# Substitutions in a minibinder against an HPt domain-containing protein

The target is an HPt domain-containing protein: MRDEKDGMLVVRAELSDRLDSLQRAMARAQVRDFSQRIAAIRTMAAAYGMIPVVCLCDAFDRAVRAQPRGCPAGLYFERLRDAIGCQAQGEEASEALLASISIRLRA

The starting minibinder is: MSREEQKRVFKEEVEYHVRRGRYGDAIDALEAEINATLRDDEDVQRILKAAKRAHARGDEARYVQILIALALELILPD

Predicted starting complex, target first:
């Protein structure tokens, strides 16, 4: 029982660390392998059933590919942190988090 | 009062409910505001529905709080 909770805490901490590292690298224009780095985060999230994180990674990768210089990466980082920080793992959570990005992009 | 003052007062009301753990009251206030001004916005309605369902199910407080914050941010943009 405690080992599973400790394991998930480690996973969430590792995902947060990888996300923070990627964000710092993007802020310094030092990322040349964004799709590989976001895919590694996605793969780890998928292995632990963190569906909202998976969905946001996919949306983020698509957004960067579509507009490499015009992508509002900060929005995706914010939503990814929200997804990592809560226990909701279903499609409804994924849709709500993605909807918030869609609204912000239309504003 | 001005529109900006109205937004501030509304934001304070919702945040007060959240601080007190009264997520149902926060969601009710959001629903009234959304349906008055953003009724046809599919994405905002999706977030509102998710918040209502999560609260009704007794989902994790952190998740309900995130949904309330998302809805509030979207109806009170900078």
């Amino acid at each position: 029982m405690r080992d599973e909770k400790d394991g998930m805490l480690v996973v969430r901490a590792e995902l947060s660390d990888r996300l923070d590292s990627l964000q710092r690298a993007m802020a310094r224009a030092q990322v040349r392998d964004f799709s590989q780095r976001i895919a590694a985060i996605r793969t780890m999230a998928a292995a632990y059933g963190m569906i909202p994180v998976v969905c946001l990674c996919d949306a983020f990768d698509r957004a960067v590919r579509a507009q490499p210089r015009g992508c509002p990466a900060g929005l995706y980082f914010e939503r990814l942190r929200d997804a990592i920080g809560c226990q909701a793992q279903g499609e409804e959570a994924s849709e709500a988090l993605l909807a918030s990005i869609s609204i912000r992009l239309r504003a | 009062m001005s529109r900006e003052e109205q937004k501030r007062v509304f934001k304070e009301e919702v945040e007060y409910h959240v601080r007190r753990g009264r997520y149902g009251d926060a969601i009710d206030a959001l629903e009234a505001e959304i349906n008055a001004t953003l009724r046809d916005d599919e994405d905002v309605q999706r977030i509102l529905k998710a918040a209502k369902r999560a609260h009704a199910r007794g989902d994790e407080a952190r998740y309900v709080q995130i949904l309330i914050a998302l809805a509030l941010e979207l109806i009170l943009p900078d």

Every structure and change in binding described here is predicted, not measured.

## D43E

D43E is expected to weaken the complex with the target. In the starting design, our first template, D43 on helix 3 rests against target A99 and I103 and forms a salt bridge with target R106. The variant cannot be placed reliably. Glutamate keeps the charge but adds a carbon, so reach may matter here.

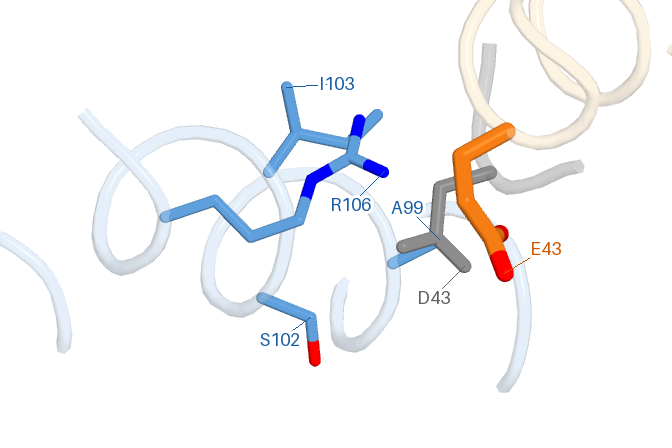
D43E near target A99, I103 and R106, with the old side chain gray, the new one orange and target residues blue. Throughout, dashed lines are the polar contacts of just the one model drawn; a bond that most other predictions lack is treated as absent in the text.

## R62Q

Probably, R62Q leaves the binder holding the target less tightly. R62, on binder helix 4, lies against target C86, while the glutamine variant has no dependable bound model. A shorter, neutral side chain may cover C86 less well.

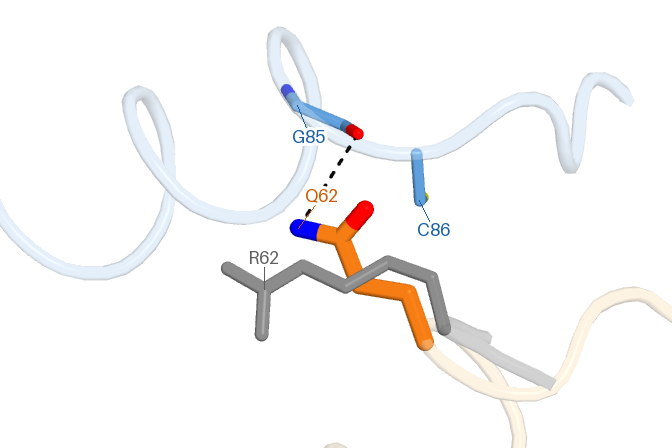
R62Q beside target G85 and C86.

## Y63E

Scoring Y63E suggests much poorer binding. Y63 on binder helix 4 contacts target C86, A88 and A93, a patch of small, largely nonpolar side chains. Where glutamate would sit is uncertain, but trading an aromatic ring for a charge plausibly costs packing and leaves that charge without a partner.

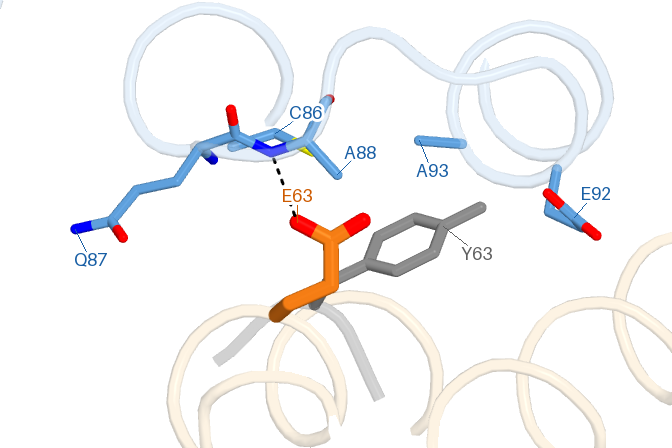
Y63E with target C86, A88 and A93.

## I47Y

Carrying I47Y, the design is probably a weaker binder than the template. I47 on binder helix 3 nestles against target A96, A99 and S100. No trustworthy complex emerges with tyrosine, which may be too bulky where the helices approach closely.

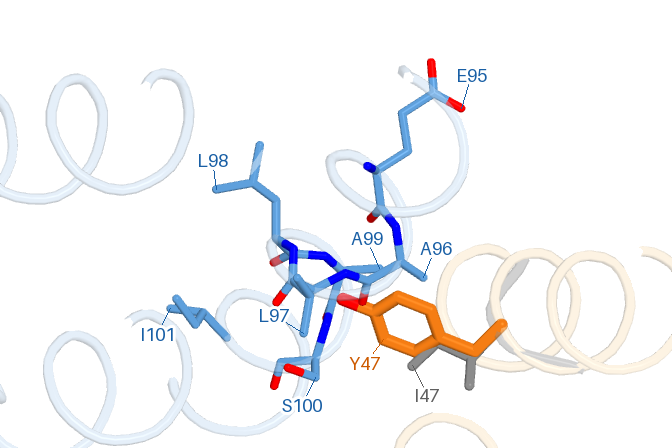
I47Y, overlaid on the template's pose, with target A96, A99 and S100.

## E60V

Applied to this binder, E60V is predicted to be detrimental to binding. E60, in the loop between binder helices 3 and 4, touches target C86 and Q87 and hydrogen-bonds to the Q87 backbone. The variant's placement is unresolved, but a valine side chain cannot make that bond, which may explain the loss.

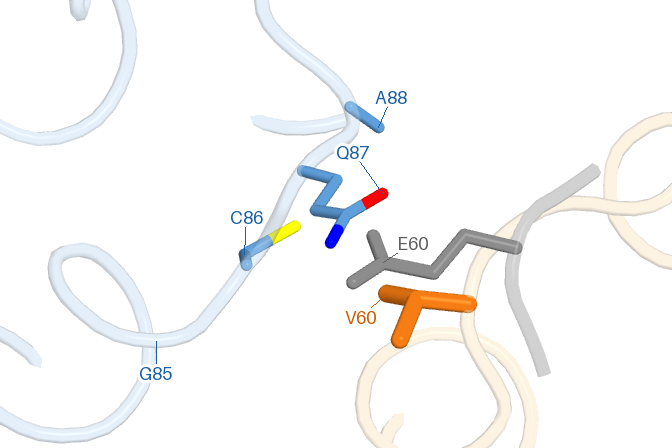
E60V beside target C86 and Q87.

## E60D

The E60D variant is predicted to engage the target less strongly than the template does. Aspartate preserves the binder loop's charge but may fall short of the backbone of target Q87. Without a reliable model of this complex, that remains an inference.

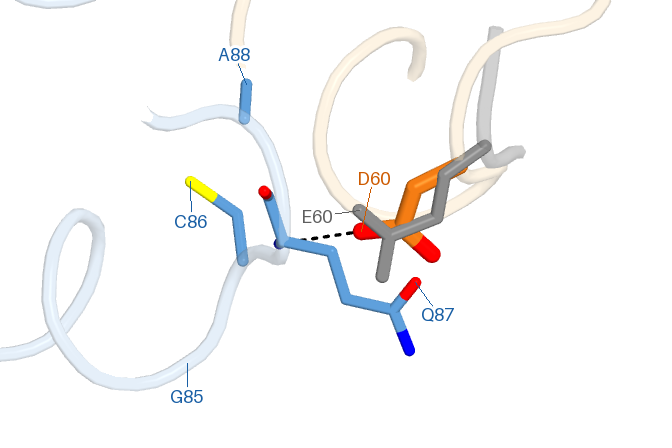
E60D with target residues G85 through A88.

## E60Y

E60Y is expected to weaken the complex. Tyrosine can form hydrogen bonds, but its rigid, neutral ring may be a poor substitute for a flexible carboxylate at the backbone of target Q87. Its own contacts are uncertain, and the starting design remains the template.

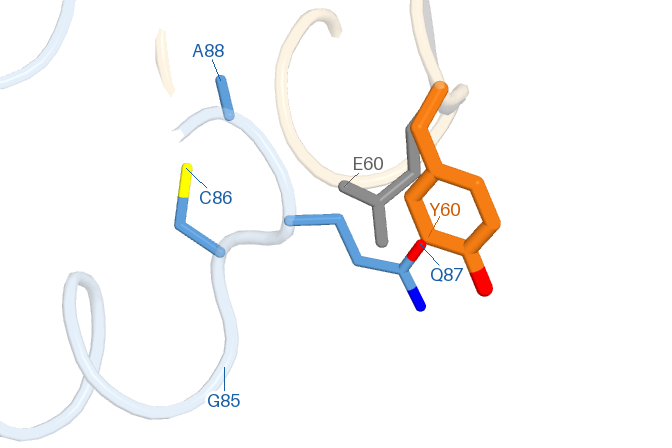
E60Y near target C86 and Q87.

## P77V

Probably, P77V leaves the binder gripping the target more tightly. P77, at the end of binder helix 4, has no consistent contact with the target, whereas valine meets target A107. The added nonpolar contact may account for the gain, and restoring a backbone NH could also steady the helix end. P77V joins the template.

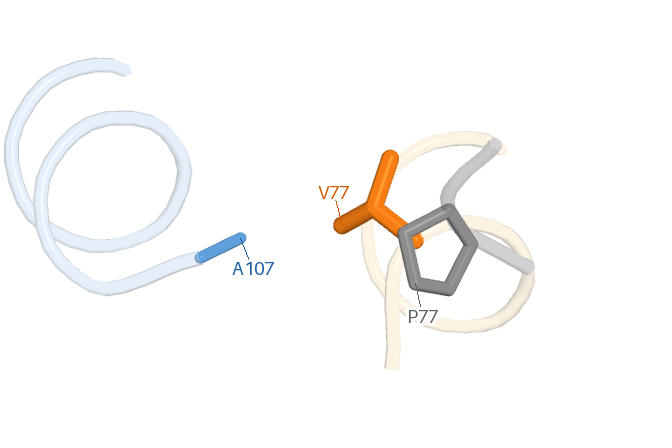
P77V beside target A107.

## I66H

Scoring I66H suggests far poorer binding than the new template's. I66 on binder helix 4 sits against target D82 and C86. The histidine variant finds no convincing bound arrangement, perhaps because a flat, polar ring fits badly in the space of a branched hydrocarbon.

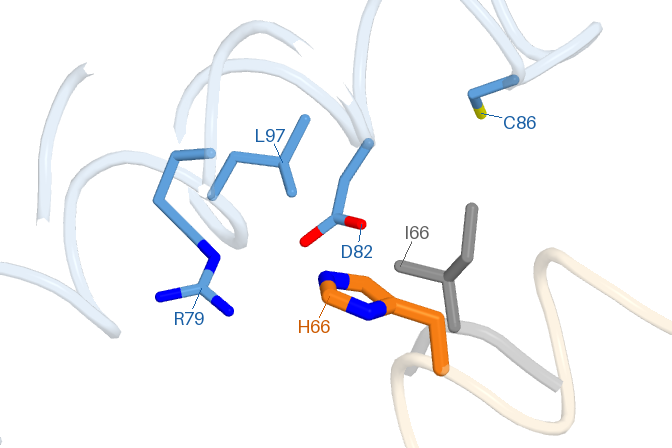
I66H among target R79, D82, C86 and L97.

## R53H

Carrying R53H, the design is probably a stronger binder than the template. R53 on binder helix 3 forms a salt bridge with target E92. Histidine instead hydrogen-bonds to E92 and rests against it. A compact partner may suit this glutamate better than a long, mobile one. R53H is carried forward alongside P77V.

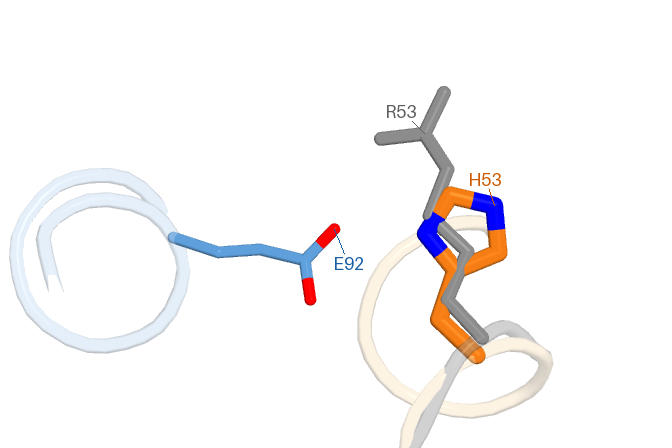
R53H next to target E92.

## R62P

Applied to this template, R62P is predicted to be highly detrimental to binding. It removes the binder arginine that leans on target C86, and the resulting complex cannot be modelled with confidence. Like glutamine, proline is shorter than arginine, and it may also distort the start of binder helix 4.

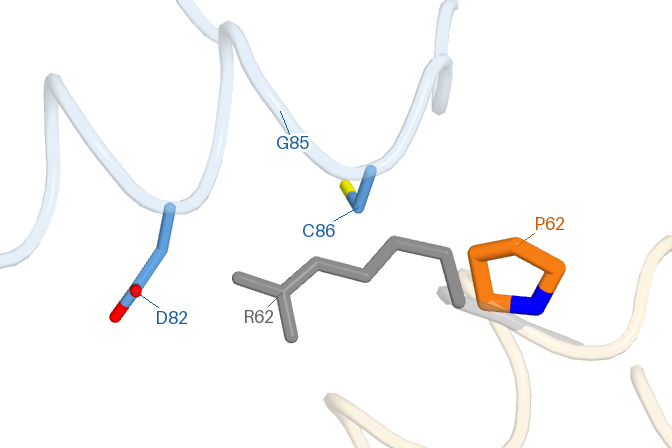
R62P with target D82, G85 and C86.

## E73D

The E73D variant is predicted to engage the target about as strongly as the template does. E73 on binder helix 4 lies against target R104 and forms a salt bridge with it, but is also near the negative charge of target E78.

Aspartate keeps the bridge and avoids E78. It loses the packing against R104, which binder V77 now touches. These changes may cancel out, and the template keeps E73.

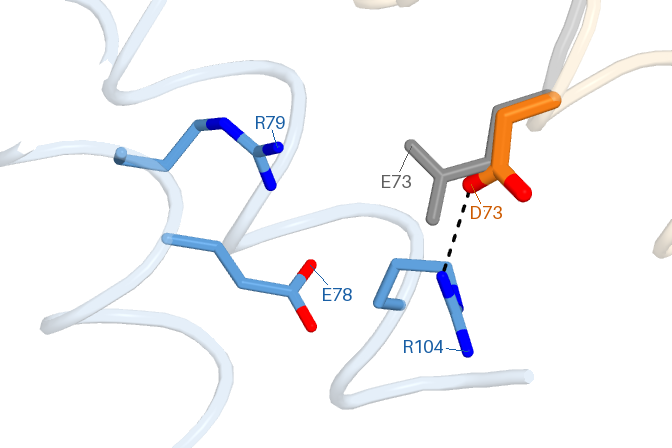
E73D among target E78, R79 and R104.

## D43W

D43W is expected to weaken the complex greatly. Tryptophan cannot replace the salt bridge from binder D43 to target R106, and its large ring system may crowd target A99 and I103. Its placement is uncertain, but together with D43E, the result points to a preference for a short acid.

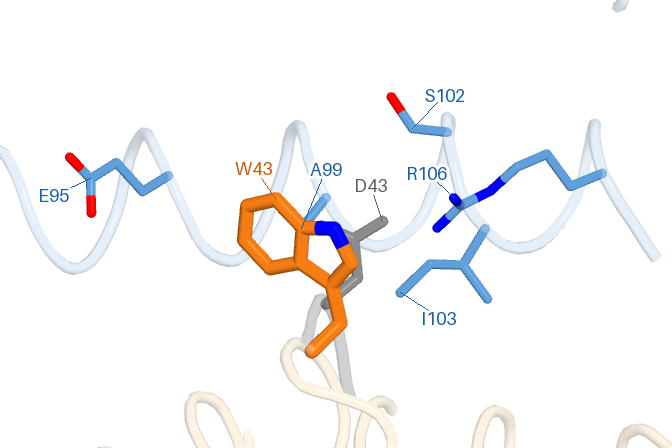
D43W with target A99, I103 and R106.

## E60D with R53H and P77V

Probably, E60D leaves the updated template binding much less tightly. This time the new contacts can be modelled. Aspartate still touches target Q87, but loses the hydrogen bond to its backbone and the contact with target C86.

Nearby, binder I66 also parts from C86, while binder R62 gains contact with target G85. Shortening this loop side chain appears to disturb the surrounding fit, so E60 stays.

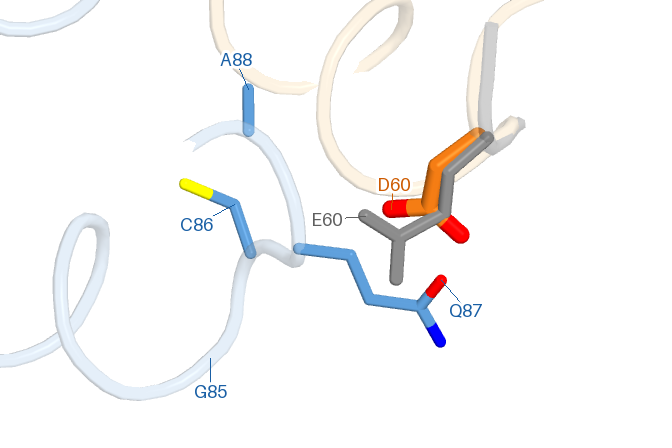
E60D near target G85, C86 and Q87.

## R46N

Scoring R46N suggests much poorer binding. R46 on binder helix 3 lies along target E95, while the asparagine variant gives no reliable complex. Asparagine gives up both length and positive charge beside an acidic residue, and either loss could matter.

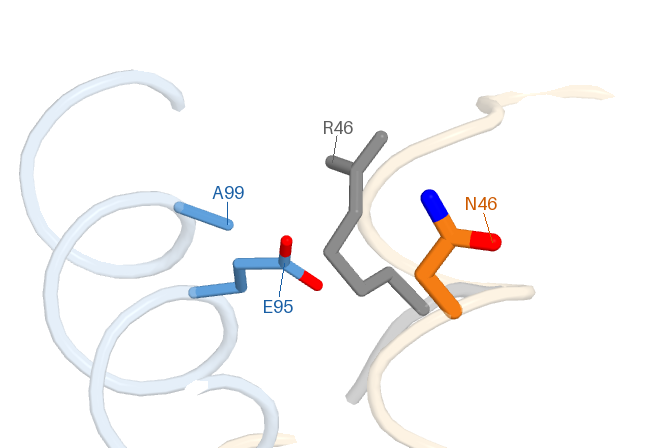
R46N beside target E95 and A99.

## L74A

Carrying L74A, the design is probably a far stronger binder than the template. L74 on binder helix 4 contacts target I103 and R104. Alanine keeps only I103, while binder V77 regains its contact with target A107, which had lapsed in the template.

Leucine may have been wedging the helices apart, though the contacts alone do not explain so large a gain. L74A joins the template.

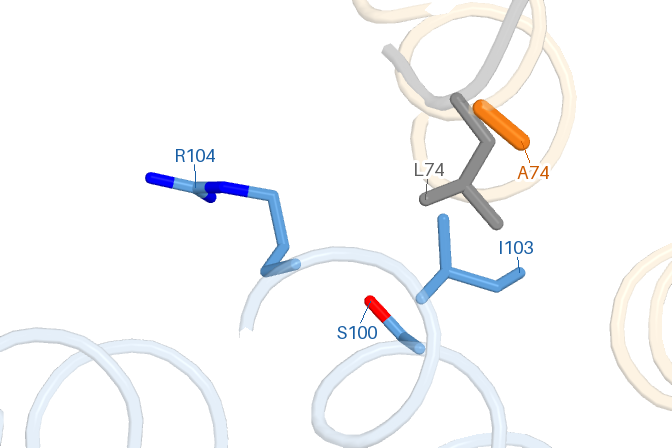
L74A with target S100, I103 and R104.

## R46K

Applied to this template, R46K is predicted to be roughly neutral for binding. The binder's arginine contacts target E95, whereas lysine settles against target A99. Set beside R46N, this suggests that a long, positive side chain matters more than the particular E95 contact. The template keeps R46.

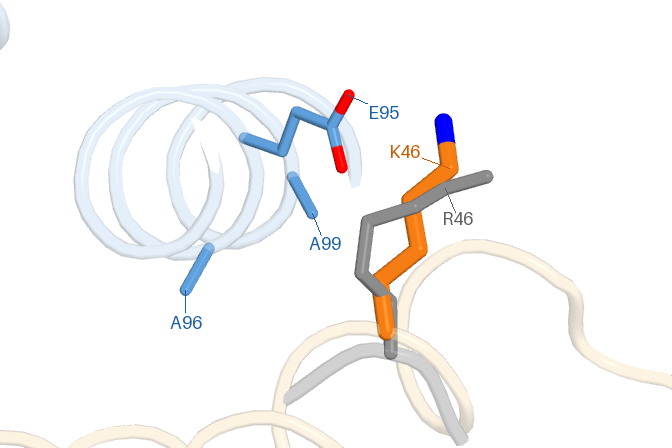
R46K with target E95, A96 and A99.

## The resulting design

The highest-ranked design carries R53H, L74A and P77V, and is predicted to bind far better than the start, with a confidently modelled interface.

Its sequence is: MSREEQKRVFKEEVEYHVRRGRYGDAIDALEAEINATLRDDEDVQRILKAAKHAHARGDEARYVQILIALALEAILVD

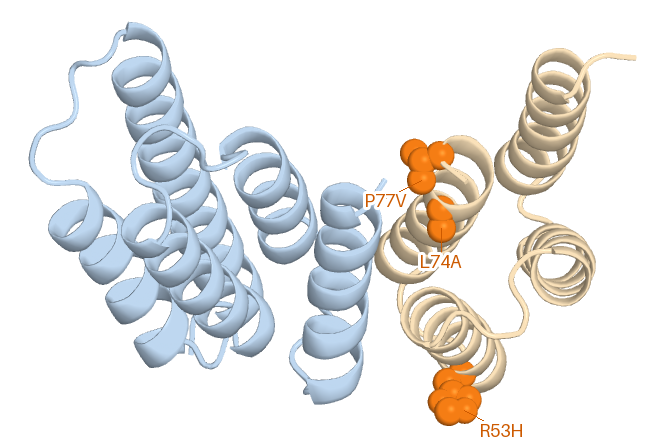
The final complex, with the target pale blue, the binder pale orange and the side chains from R53H, L74A and P77V as orange spheres.

## What this target wants from a binder

Along binder helix 3, the predictions favor a short acid at 43 to pair with target R106, a long, positive side chain at 46, and isoleucine over a bulky ring at 47, facing target A96 and A99. At 53, a hydrogen-bonding histidine is preferred to arginine opposite target E92.

Around target C86, they favor binder E60 for its reach to the target backbone, with R62, aromatic Y63 and branched, nonpolar I66 supplying the packing. Further along binder helix 4, either acid serves at 73 opposite target R104. A small alanine is favored at 74 against target I103, and valine at 77 against target A107.

Binder D41 and R57 add salt bridges in the model, and binder V44, A50 and L70 add packing, but their preferences are untested.

The predictions argue against changing the length of the acids at binder positions 43 and 60, putting large rings at 43, 47 or 60, or using valine at 60. They also disfavor asparagine at 46, glutamine or proline at 62, and polar replacements such as glutamate at 63 or histidine at 66.